The target was a CoA-binding domain-containing protein from Bacteroidota, or possibly a single domain of it.

Target sequence: MKKKTLVLGASLKPNRYSNIAINRLVSNNQPTVAIGLREGTVNGVTIEKEQVDFKDIDTVTLYLGAKHQPEYYEYIVSLNPKRVIFNPGTENPEFYKILKANNIEVDLACTLVMLATNQY

Starting minibinder sequence: DRRLFRRVVRNLINDDDFTFESLSRDELRRFFGRLGLILPDVFPPPYDPDAEDDDDFYGLSRKPYRSFFDYIRRTLRRDPSFRRLLFQ

Predicted structure:
């Protein structure tokens, strides 16, 4: 089943987990959109700087530390995803409360492991 | 390396007090190195000497290791396929 994914905290640097994640999502045939600090393209996916109103987002995968997440709380809730994945190092209990209050699943997982093991 | 790896995996399943701090830096490097043989697209965590905490998700600091231990523990306990993958 296709799970349209927003990679939040995307990087153009090939040695960053967010860059690797975009490549693996595309290779896994998942529709992928991305937001990061720097515009560019990774494996055909444009990294947007703005909070674009993407439609039909199933999954938001976070590659942002907790201190950078508050500016995205309202935005992510407005996307109404089924789940938000908190990759290792991005844990944020304050955000878990917000997401749960809006019926959005909190998933403390590693996107790359899930893709590598067919658990995505 | 195999003995260390199996001990770490067993302790993650069975011992709630076992953490990344239970291992030396060398043991952590060896553990994540063996994980890289099993999941080469994911481990070991990539190194970026230019990375800063504010720009991106981490390089090789100890903080991501803590979170990866928590993730691995949860997944080993919940997912028999993941358990089989790591015990092969």
């Amino acid at each position: 089943m296709k799970k349209k994914t927003l990679v939040l905290g995307a990087s153009l640097k090939p040695n960053r987990y967010s860059n690797i994640a975009i490549n693996r999502l595309v290779s896994n045939n998942q529709p992928t959109v991305a937001i990061g600090l720097r515009e560019g393209t990774v494996n055909g996916v444009t990294i947007e700087k703005e909070q674009v109103d993407f439609k039909d987002i199933d999954t938001v995968t976070l590659y942002l530390g907790a201190k950078h997440q508050p500016e995205y709380y309202e935005y992510i809730v407005s996307l109404n995803p089924k789940r938000v994945i908190f990759n290792p190092g991005t844990e944020n209990p304050e955000f878990y409360k917000i997401l749960k209050a809006n019926n959005i699943e909190v998933d403390l997982a590693c996107t790359l492991v899930m893709l590598a093991t067919n658990q995505y | 390396d195999r003995r260390l790896f199996r001990r770490v995996v067993r302790n993650l399943i069975n011992d709630d007090d076992f953490t990344f701090e239970s291992l030396s830096r060398d043991e952590l490097r060896r553990f994540f190195g063996r994980l890289g043989l099993i999941l080469p697209d994911v481990f070991p965590p990539p190194y970026d000497p230019d990375a800063e905490d504010d720009d991106d998700f981490y390089g090789l600091s100890r903080k991501p290791y803590r979170s990866f231990f928590d993730y691995i523990r949860r997944t080993l306990r919940r997912d028999p396929s993941f358990r089989r993958l790591l015990f092969q």

Every structure and outcome below was predicted by computer, and nothing was measured in a laboratory.

The first mutant carried F68V. In the binder's third helix, Phe68 had rested against the target's Tyr17, Pro88 and Cys110. Predicted affinity hardly changed, and the starting design remained the current lead. Valine only grazed Pro88, but the binder shifted and its Asp54 formed a salt bridge with target Arg16, so new contacts may have offset the missing ring.

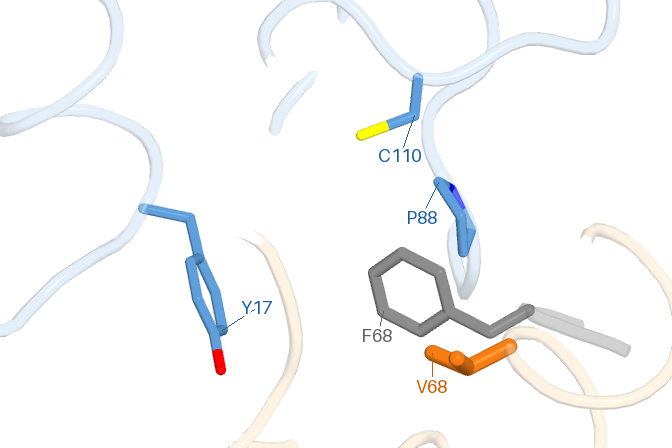
F68V, with the old side chain in gray, the new one in orange, and target Tyr17, Pro88 and Cys110 in blue. Here and below, any dashes link polar atoms that lie close in one sampled model; the discussion ignores those that don't recur across predictions.

A51E and Y71E came together. The binder's loop residue Ala51 had brushed target Arg16, while Tyr71, in the third helix, had covered target Ala109, Cys110 and Val113. This mutant was a far poorer predicted binder and was dropped. It could not be placed reliably on the target. A charge facing that nonpolar patch was the likelier culprit, though neither replacement was tested alone.

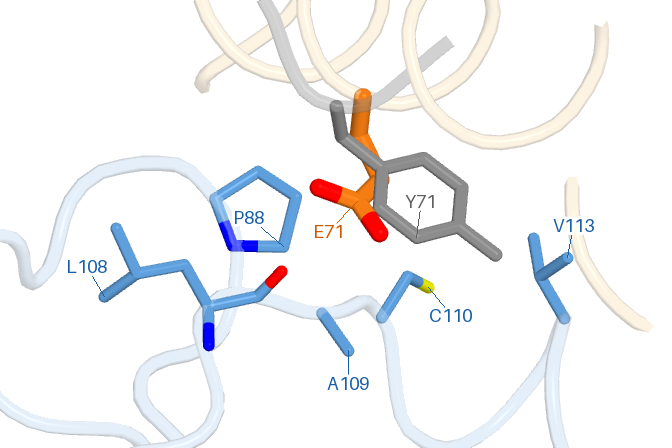
Y71E beside target Pro88, Leu108, Ala109, Cys110 and Val113.

D55N neutralized a binder loop aspartate that had no consistent target contact. The mutant came out level in the prediction, leaving the current lead in place. Although the binder shifted, asparagine found no lasting partner either, suggesting that this charge mattered little in the starting design.

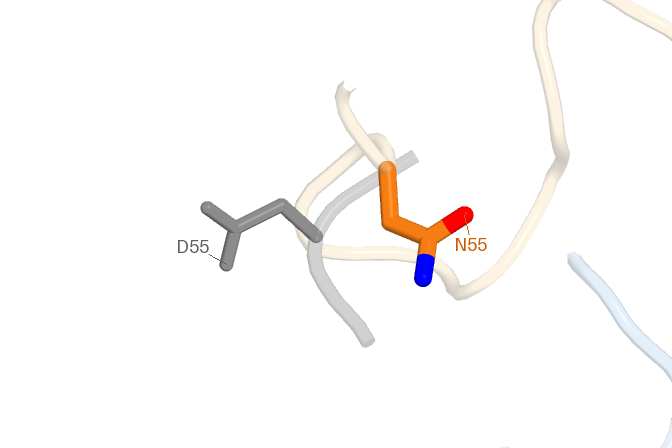
D55N, with the old binder overlaid on the new pose and no target residue near enough to draw.

The next mutant combined D41F and R74L. Binder loop residue Asp41 had formed a salt bridge with target Arg24, and Arg74, in the third helix, had hydrogen-bonded to the backbone of target Leu108. Predicted affinity decreased sharply, and the pair was discarded. No dependable pose emerged. Neither nonpolar side chain could supply the original polar interaction, so either loss could have contributed.

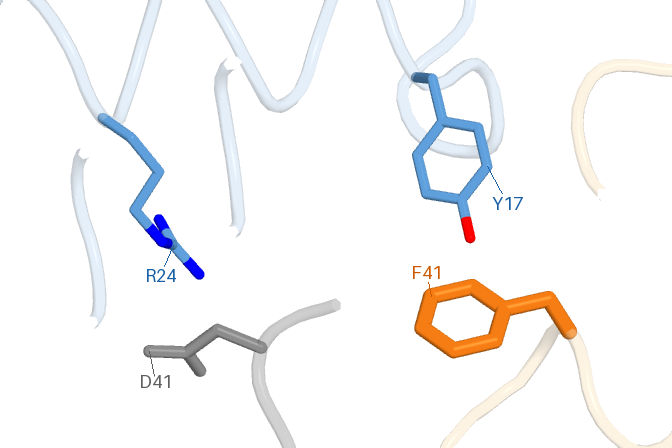
D41F overlaid on the earlier design's pose, with target Tyr17 and Arg24.

D50P and L85E altered two lightly engaged binder residues: Asp50, in the loop beside target Lys13, and Leu85, in the fourth helix beside target Thr117. The pair was expected to hurt badly and was not kept. The binder's placement became uncertain, leaving no contacts to interpret. Proline might have constrained the loop, or glutamate might have disturbed helix packing.

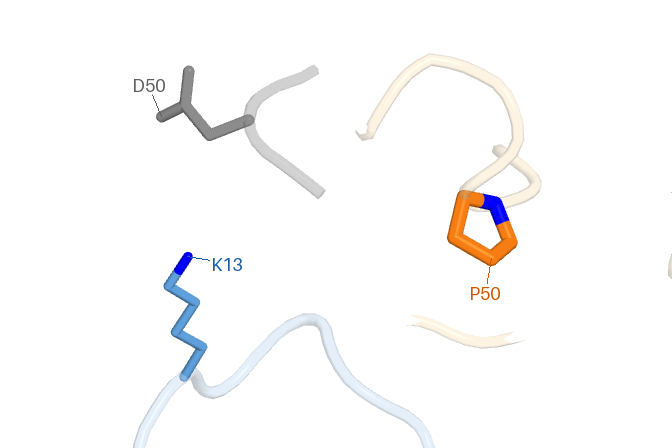
D50P overlaid on the earlier design's pose, near target Lys13.

F57E put an acid in place of a binder loop phenylalanine that had leaned on target Tyr63. Predicted affinity increased, and this mutant became the current lead. In a shifted pose, Glu57 lay against target Leu37 and formed a salt bridge with target Arg38, while binder Tyr58 hydrogen-bonded to the Leu37 backbone. Pairing opposite charges probably favored the new arrangement.

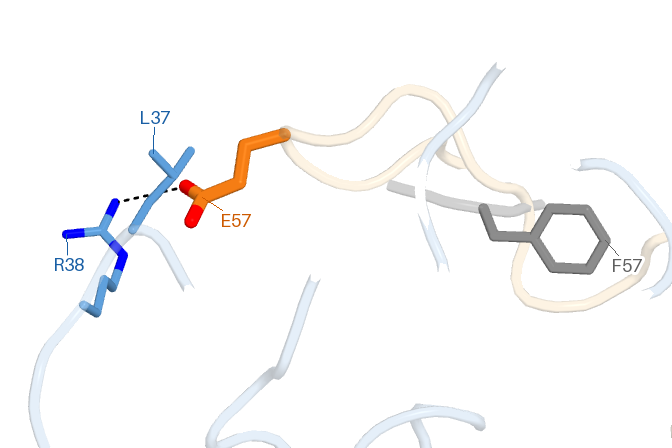
F57E with target Leu37 and Arg38, the old binder overlaid on the new pose.

F43T was then paired with F68V. The binder's loop residue Phe43 had contacted target Val113, and its Phe68 still met target Tyr17, Pro88 and Cys110. The mutant came out far behind the current lead in the prediction, with no trustworthy pose. Since F68V had been tolerated in the starting design, the cause may have been F43T, the loss of both rings, or the lead's altered pose.

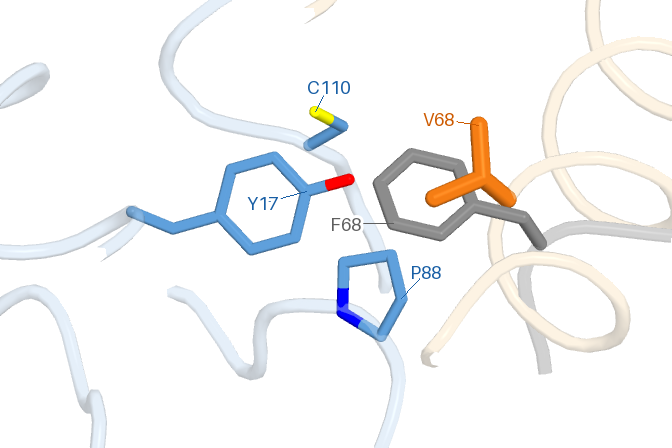
F68V among target Tyr17, Pro88 and Cys110.

V42I slightly enlarged a binder loop residue that sat against target Leu112 and Val113. It was expected neither to help nor to hurt, and valine stayed. Isoleucine touched the same two residues, so its extra carbon apparently added little.

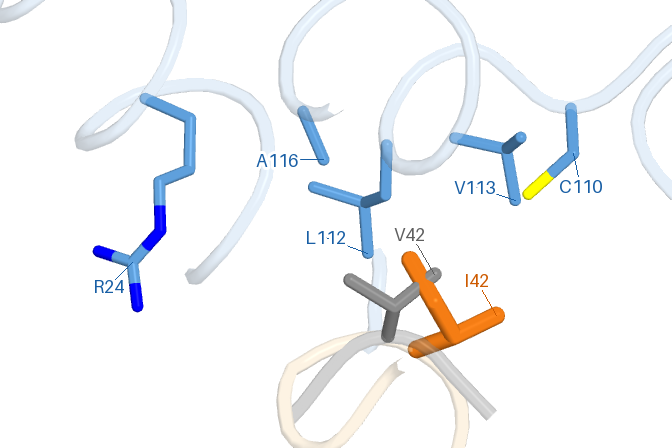
V42I with target Arg24, Cys110, Leu112, Val113 and Ala116.

D56S and S81N changed the binder's Asp56, in the loop against target Arg16, and its Ser81, in the fourth helix just within reach of target Gln119. Predicted affinity held steady, and neither was adopted. Ser56 skimmed target Lys13 and Arg16, and Asn81 had no regular partner. Binder Glu57 lost its salt bridge to target Arg38 while binder Asp54 gained one to Lys13, perhaps an even trade.

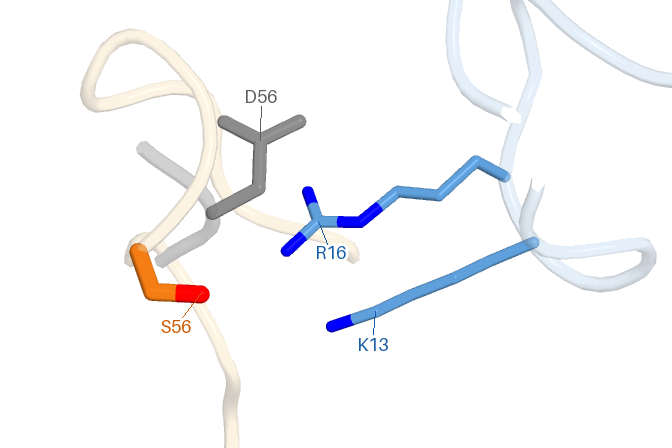
D56S near target Lys13 and Arg16.

E57W and Y58F replaced neighbors in the binder's loop. Glu57 had engaged target Leu37 and Arg38, while Tyr58 had touched target Gly9, Leu37 and Leu64 and hydrogen-bonded to the target backbone at Leu37 and Gly65. The result was a poorer predicted binder and was set aside. In a shifted pose, tryptophan spread across target Gly9, Gly36, Leu37, Leu64 and Tyr72, but Phe58 kept only Leu64. The added packing seemingly did not repay the lost polar interactions.

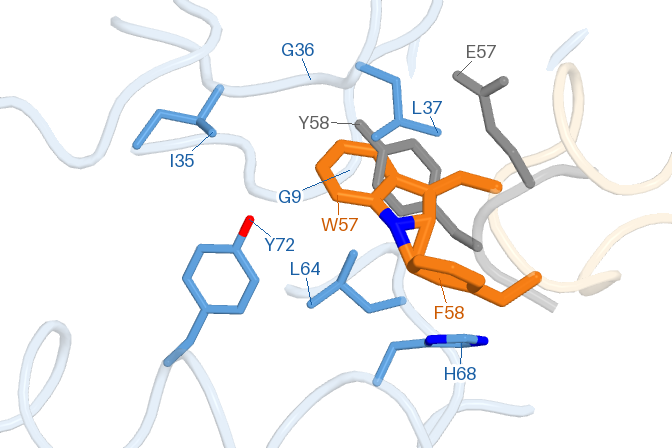
E57W and Y58F with target Gly9, Ile35, Gly36, Leu37, Leu64, His68 and Tyr72.

P64F placed an aromatic ring in the binder's third helix, where proline had met target Tyr17. It was predicted to destabilize the complex, so the current lead stood. Phenylalanine reached target Pro88 as well as Tyr17, but other contacts changed, including the loss of binder Phe43's hold on target Val113. Its bulk may have disturbed the surrounding fit.

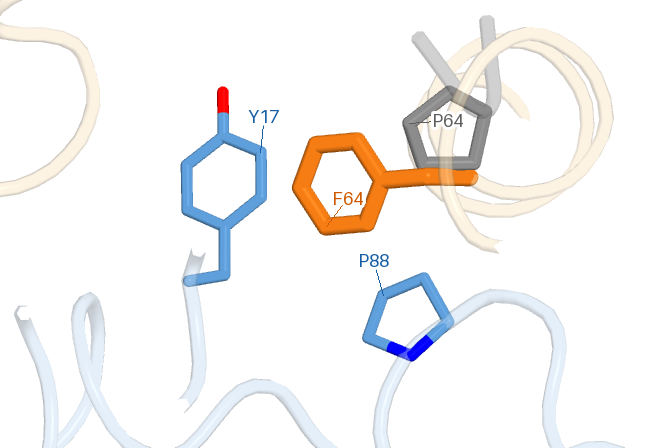
P64F beside target Tyr17 and Pro88.

P45Y and L60F both fell in the binder's loop. Pro45 had no stable contact in the current lead, whereas Leu60 had lain on target Tyr63, Leu64, Gly65 and Thr90. The mutant came out ahead in the prediction, and both replacements were carried forward. Tyr45 met target Asn15, and Phe60 contacted target Tyr17, Tyr63, Leu64, Gly89 and Thr90. Binder Val42 also regained a backbone hydrogen bond to Tyr17. Broader coverage by either ring could have been responsible.

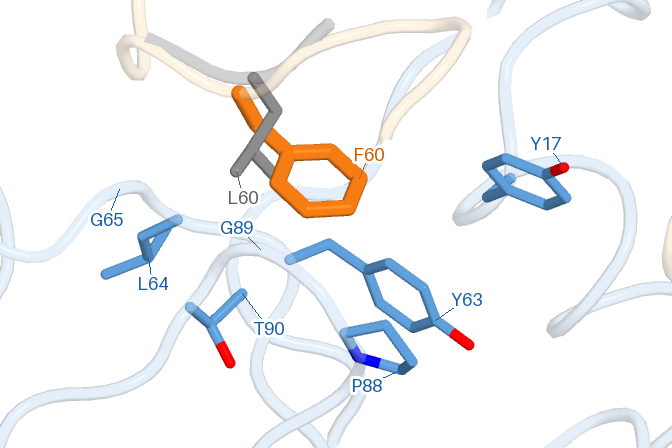
L60F with target Tyr17, Tyr63, Leu64, Gly65, Pro88, Gly89 and Thr90.

P64V changed the binder's Pro64, which still rested on target Tyr17. This replacement was predicted to stabilize the complex and joined the current lead. Valine made only glancing contact with target Tyr17 and Pro88, but the binder moved. Its Asp55 gained a salt bridge to target Lys67 and a backbone hydrogen bond to target His68, and its Glu57 paired with target Lys13. A compact residue without proline's constraints may have allowed a fit that bulky phenylalanine did not.

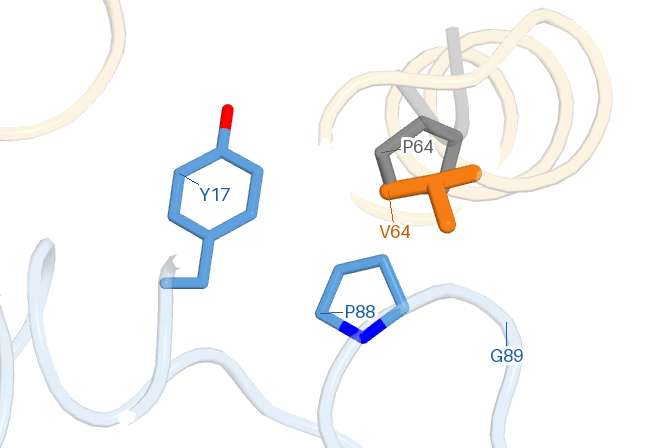
P64V near target Tyr17, Pro88 and Gly89.

Y65F removed the hydroxyl from binder Tyr65, a third-helix residue at the fringe of target Tyr17. Predicted affinity was essentially unchanged, and tyrosine was retained. Phenylalanine made the same faint contact, suggesting that the hydroxyl contributed little.

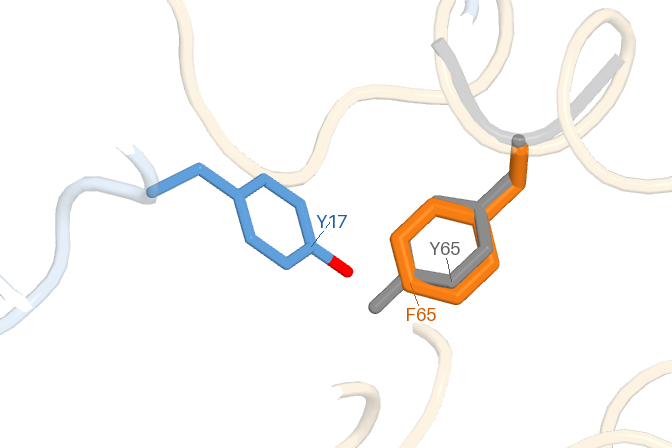
Y65F next to target Tyr17.

V42L was tried with L85N. Binder Val42 had nestled against target Leu112 and Val113, with its backbone bonded to target Tyr17, while binder Leu85 had grazed target Thr117. Predicted affinity decreased steeply, and the mutant was rejected. Leu42 preserved valine's contacts, Asn85 had no steady ones, and binder Asp55 lost its bridge to target Lys67. These modest changes did not readily explain so large a drop. Both polar replacements of Leu85 had accompanied large losses, hinting that it supported the binder's own fold.

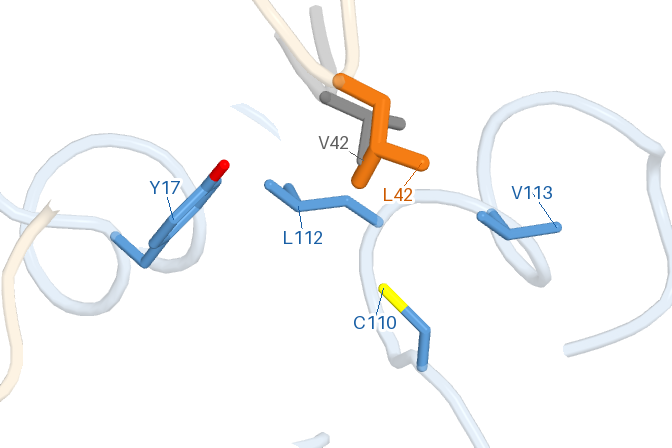
V42L with target Tyr17, Cys110, Leu112 and Val113.

L39R and D56S altered binder loop residues with only light contacts, Leu39 with target Ala116 and Asp56 with target Leu37 and His68. Together they were expected to hurt, and neither was kept. Those light contacts persisted, but binder Val42 lost its hydrogen bond to target Tyr17, and binder Asp41 no longer pressed against target Arg24. As D56S had been tolerated in another pairing, arginine may have unsettled this stretch.

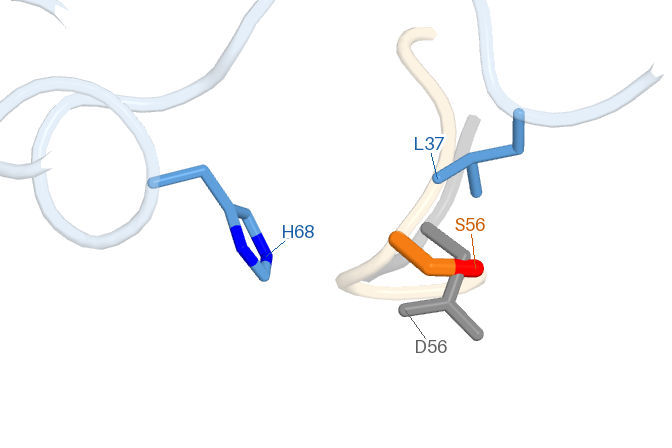
D56S beside target Leu37 and His68.

D1S and T75L changed the binder's first residue and a third-helix threonine, neither in sustained contact with the target. The mutant was a better predicted binder and took over as the current lead. Ser1 remained uninvolved, while Leu75 just reached target Val113. Hydrogen bonds appeared from binder Ser67 to target Glu91 and from binder Tyr71 to the backbone of target Cys110. Leucine may have settled the helix, although its effect was not separated from that of D1S.

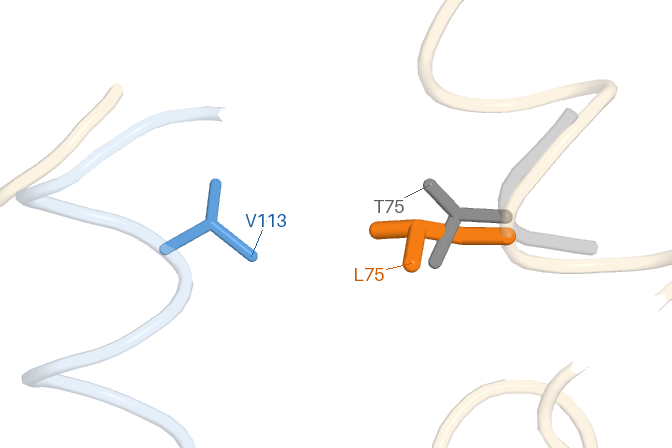
T75L near target Val113.

L39F was combined with R66K. Binder Leu39 had brushed target Ala116, and Arg66, in the binder's third helix, had no regular partner. The prediction put the mutant about even with the current lead, which was retained. Phe39 lay against target Ala116 and Thr117, while Lys66 stayed unengaged, so extra contact here apparently offered little.

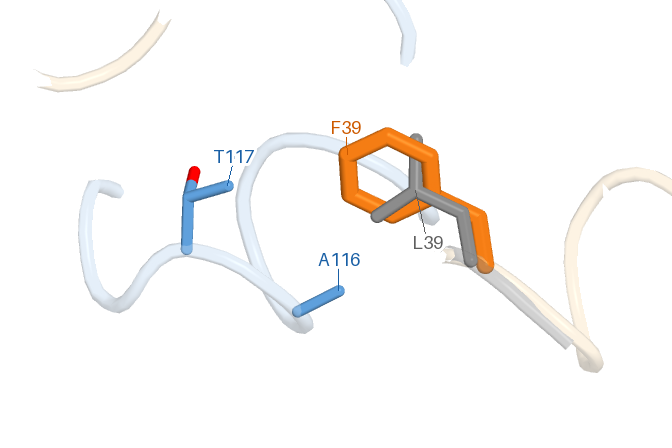
L39F with target Ala116 and Thr117.

The best design overall carried D1S, P45Y, F57E, L60F, P64V and T75L. It was a far better predicted binder than the start, with a confidently modelled interface.

Final sequence: SRRLFRRVVRNLINDDDFTFESLSRDELRRFFGRLGLILPDVFPYPYDPDAEDDDDEYGFSRKVYRSFFDYIRRLLRRDPSFRRLLFQ

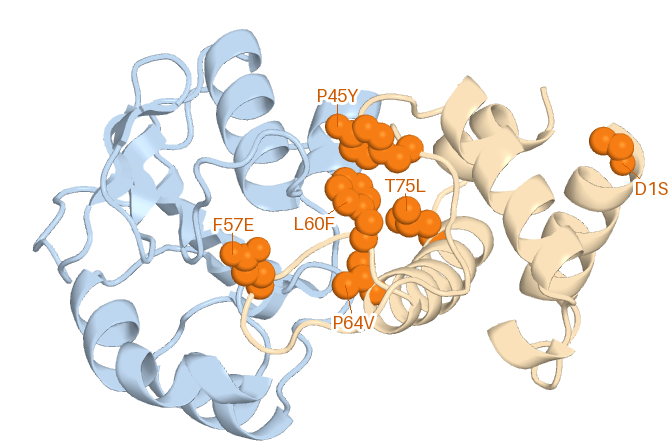
The whole final complex, with the target in pale blue, the binder in pale orange and side chains that differ from the start as orange spheres.

Taken together, the predictions favored a binder that covered the target's nonpolar surface with both a helix and a loop. In the helix, aromatic Phe68 and Tyr71 spanned target Tyr17, Pro88, Ala109, Cys110 and Val113. Beside them, the binder's polar Ser67 hydrogen-bonded to target Gly89 and Glu91, and its Arg74 to target Leu108. The loop supplied valine, or equally isoleucine, at position 42 for target Leu112 and Val113, and aromatic rings at 45, 58 and 60 for the surface around target Asn15, Tyr17 and Tyr63. Acids suited the target's basic residues, with binder Asp41 facing Arg24 and binder Glu57 facing Lys13 and Arg16.

The predictions also favored compact valine over proline at binder position 64, and disfavored phenylalanine there. Other cautions rested on paired replacements and were less certain: avoid a charge at binder positions 39 or 71, a polar residue at 85, losing the rings at both 43 and 68, or trading the polar interactions of 41 and 74, or of 57 and 58, for nonpolar side chains.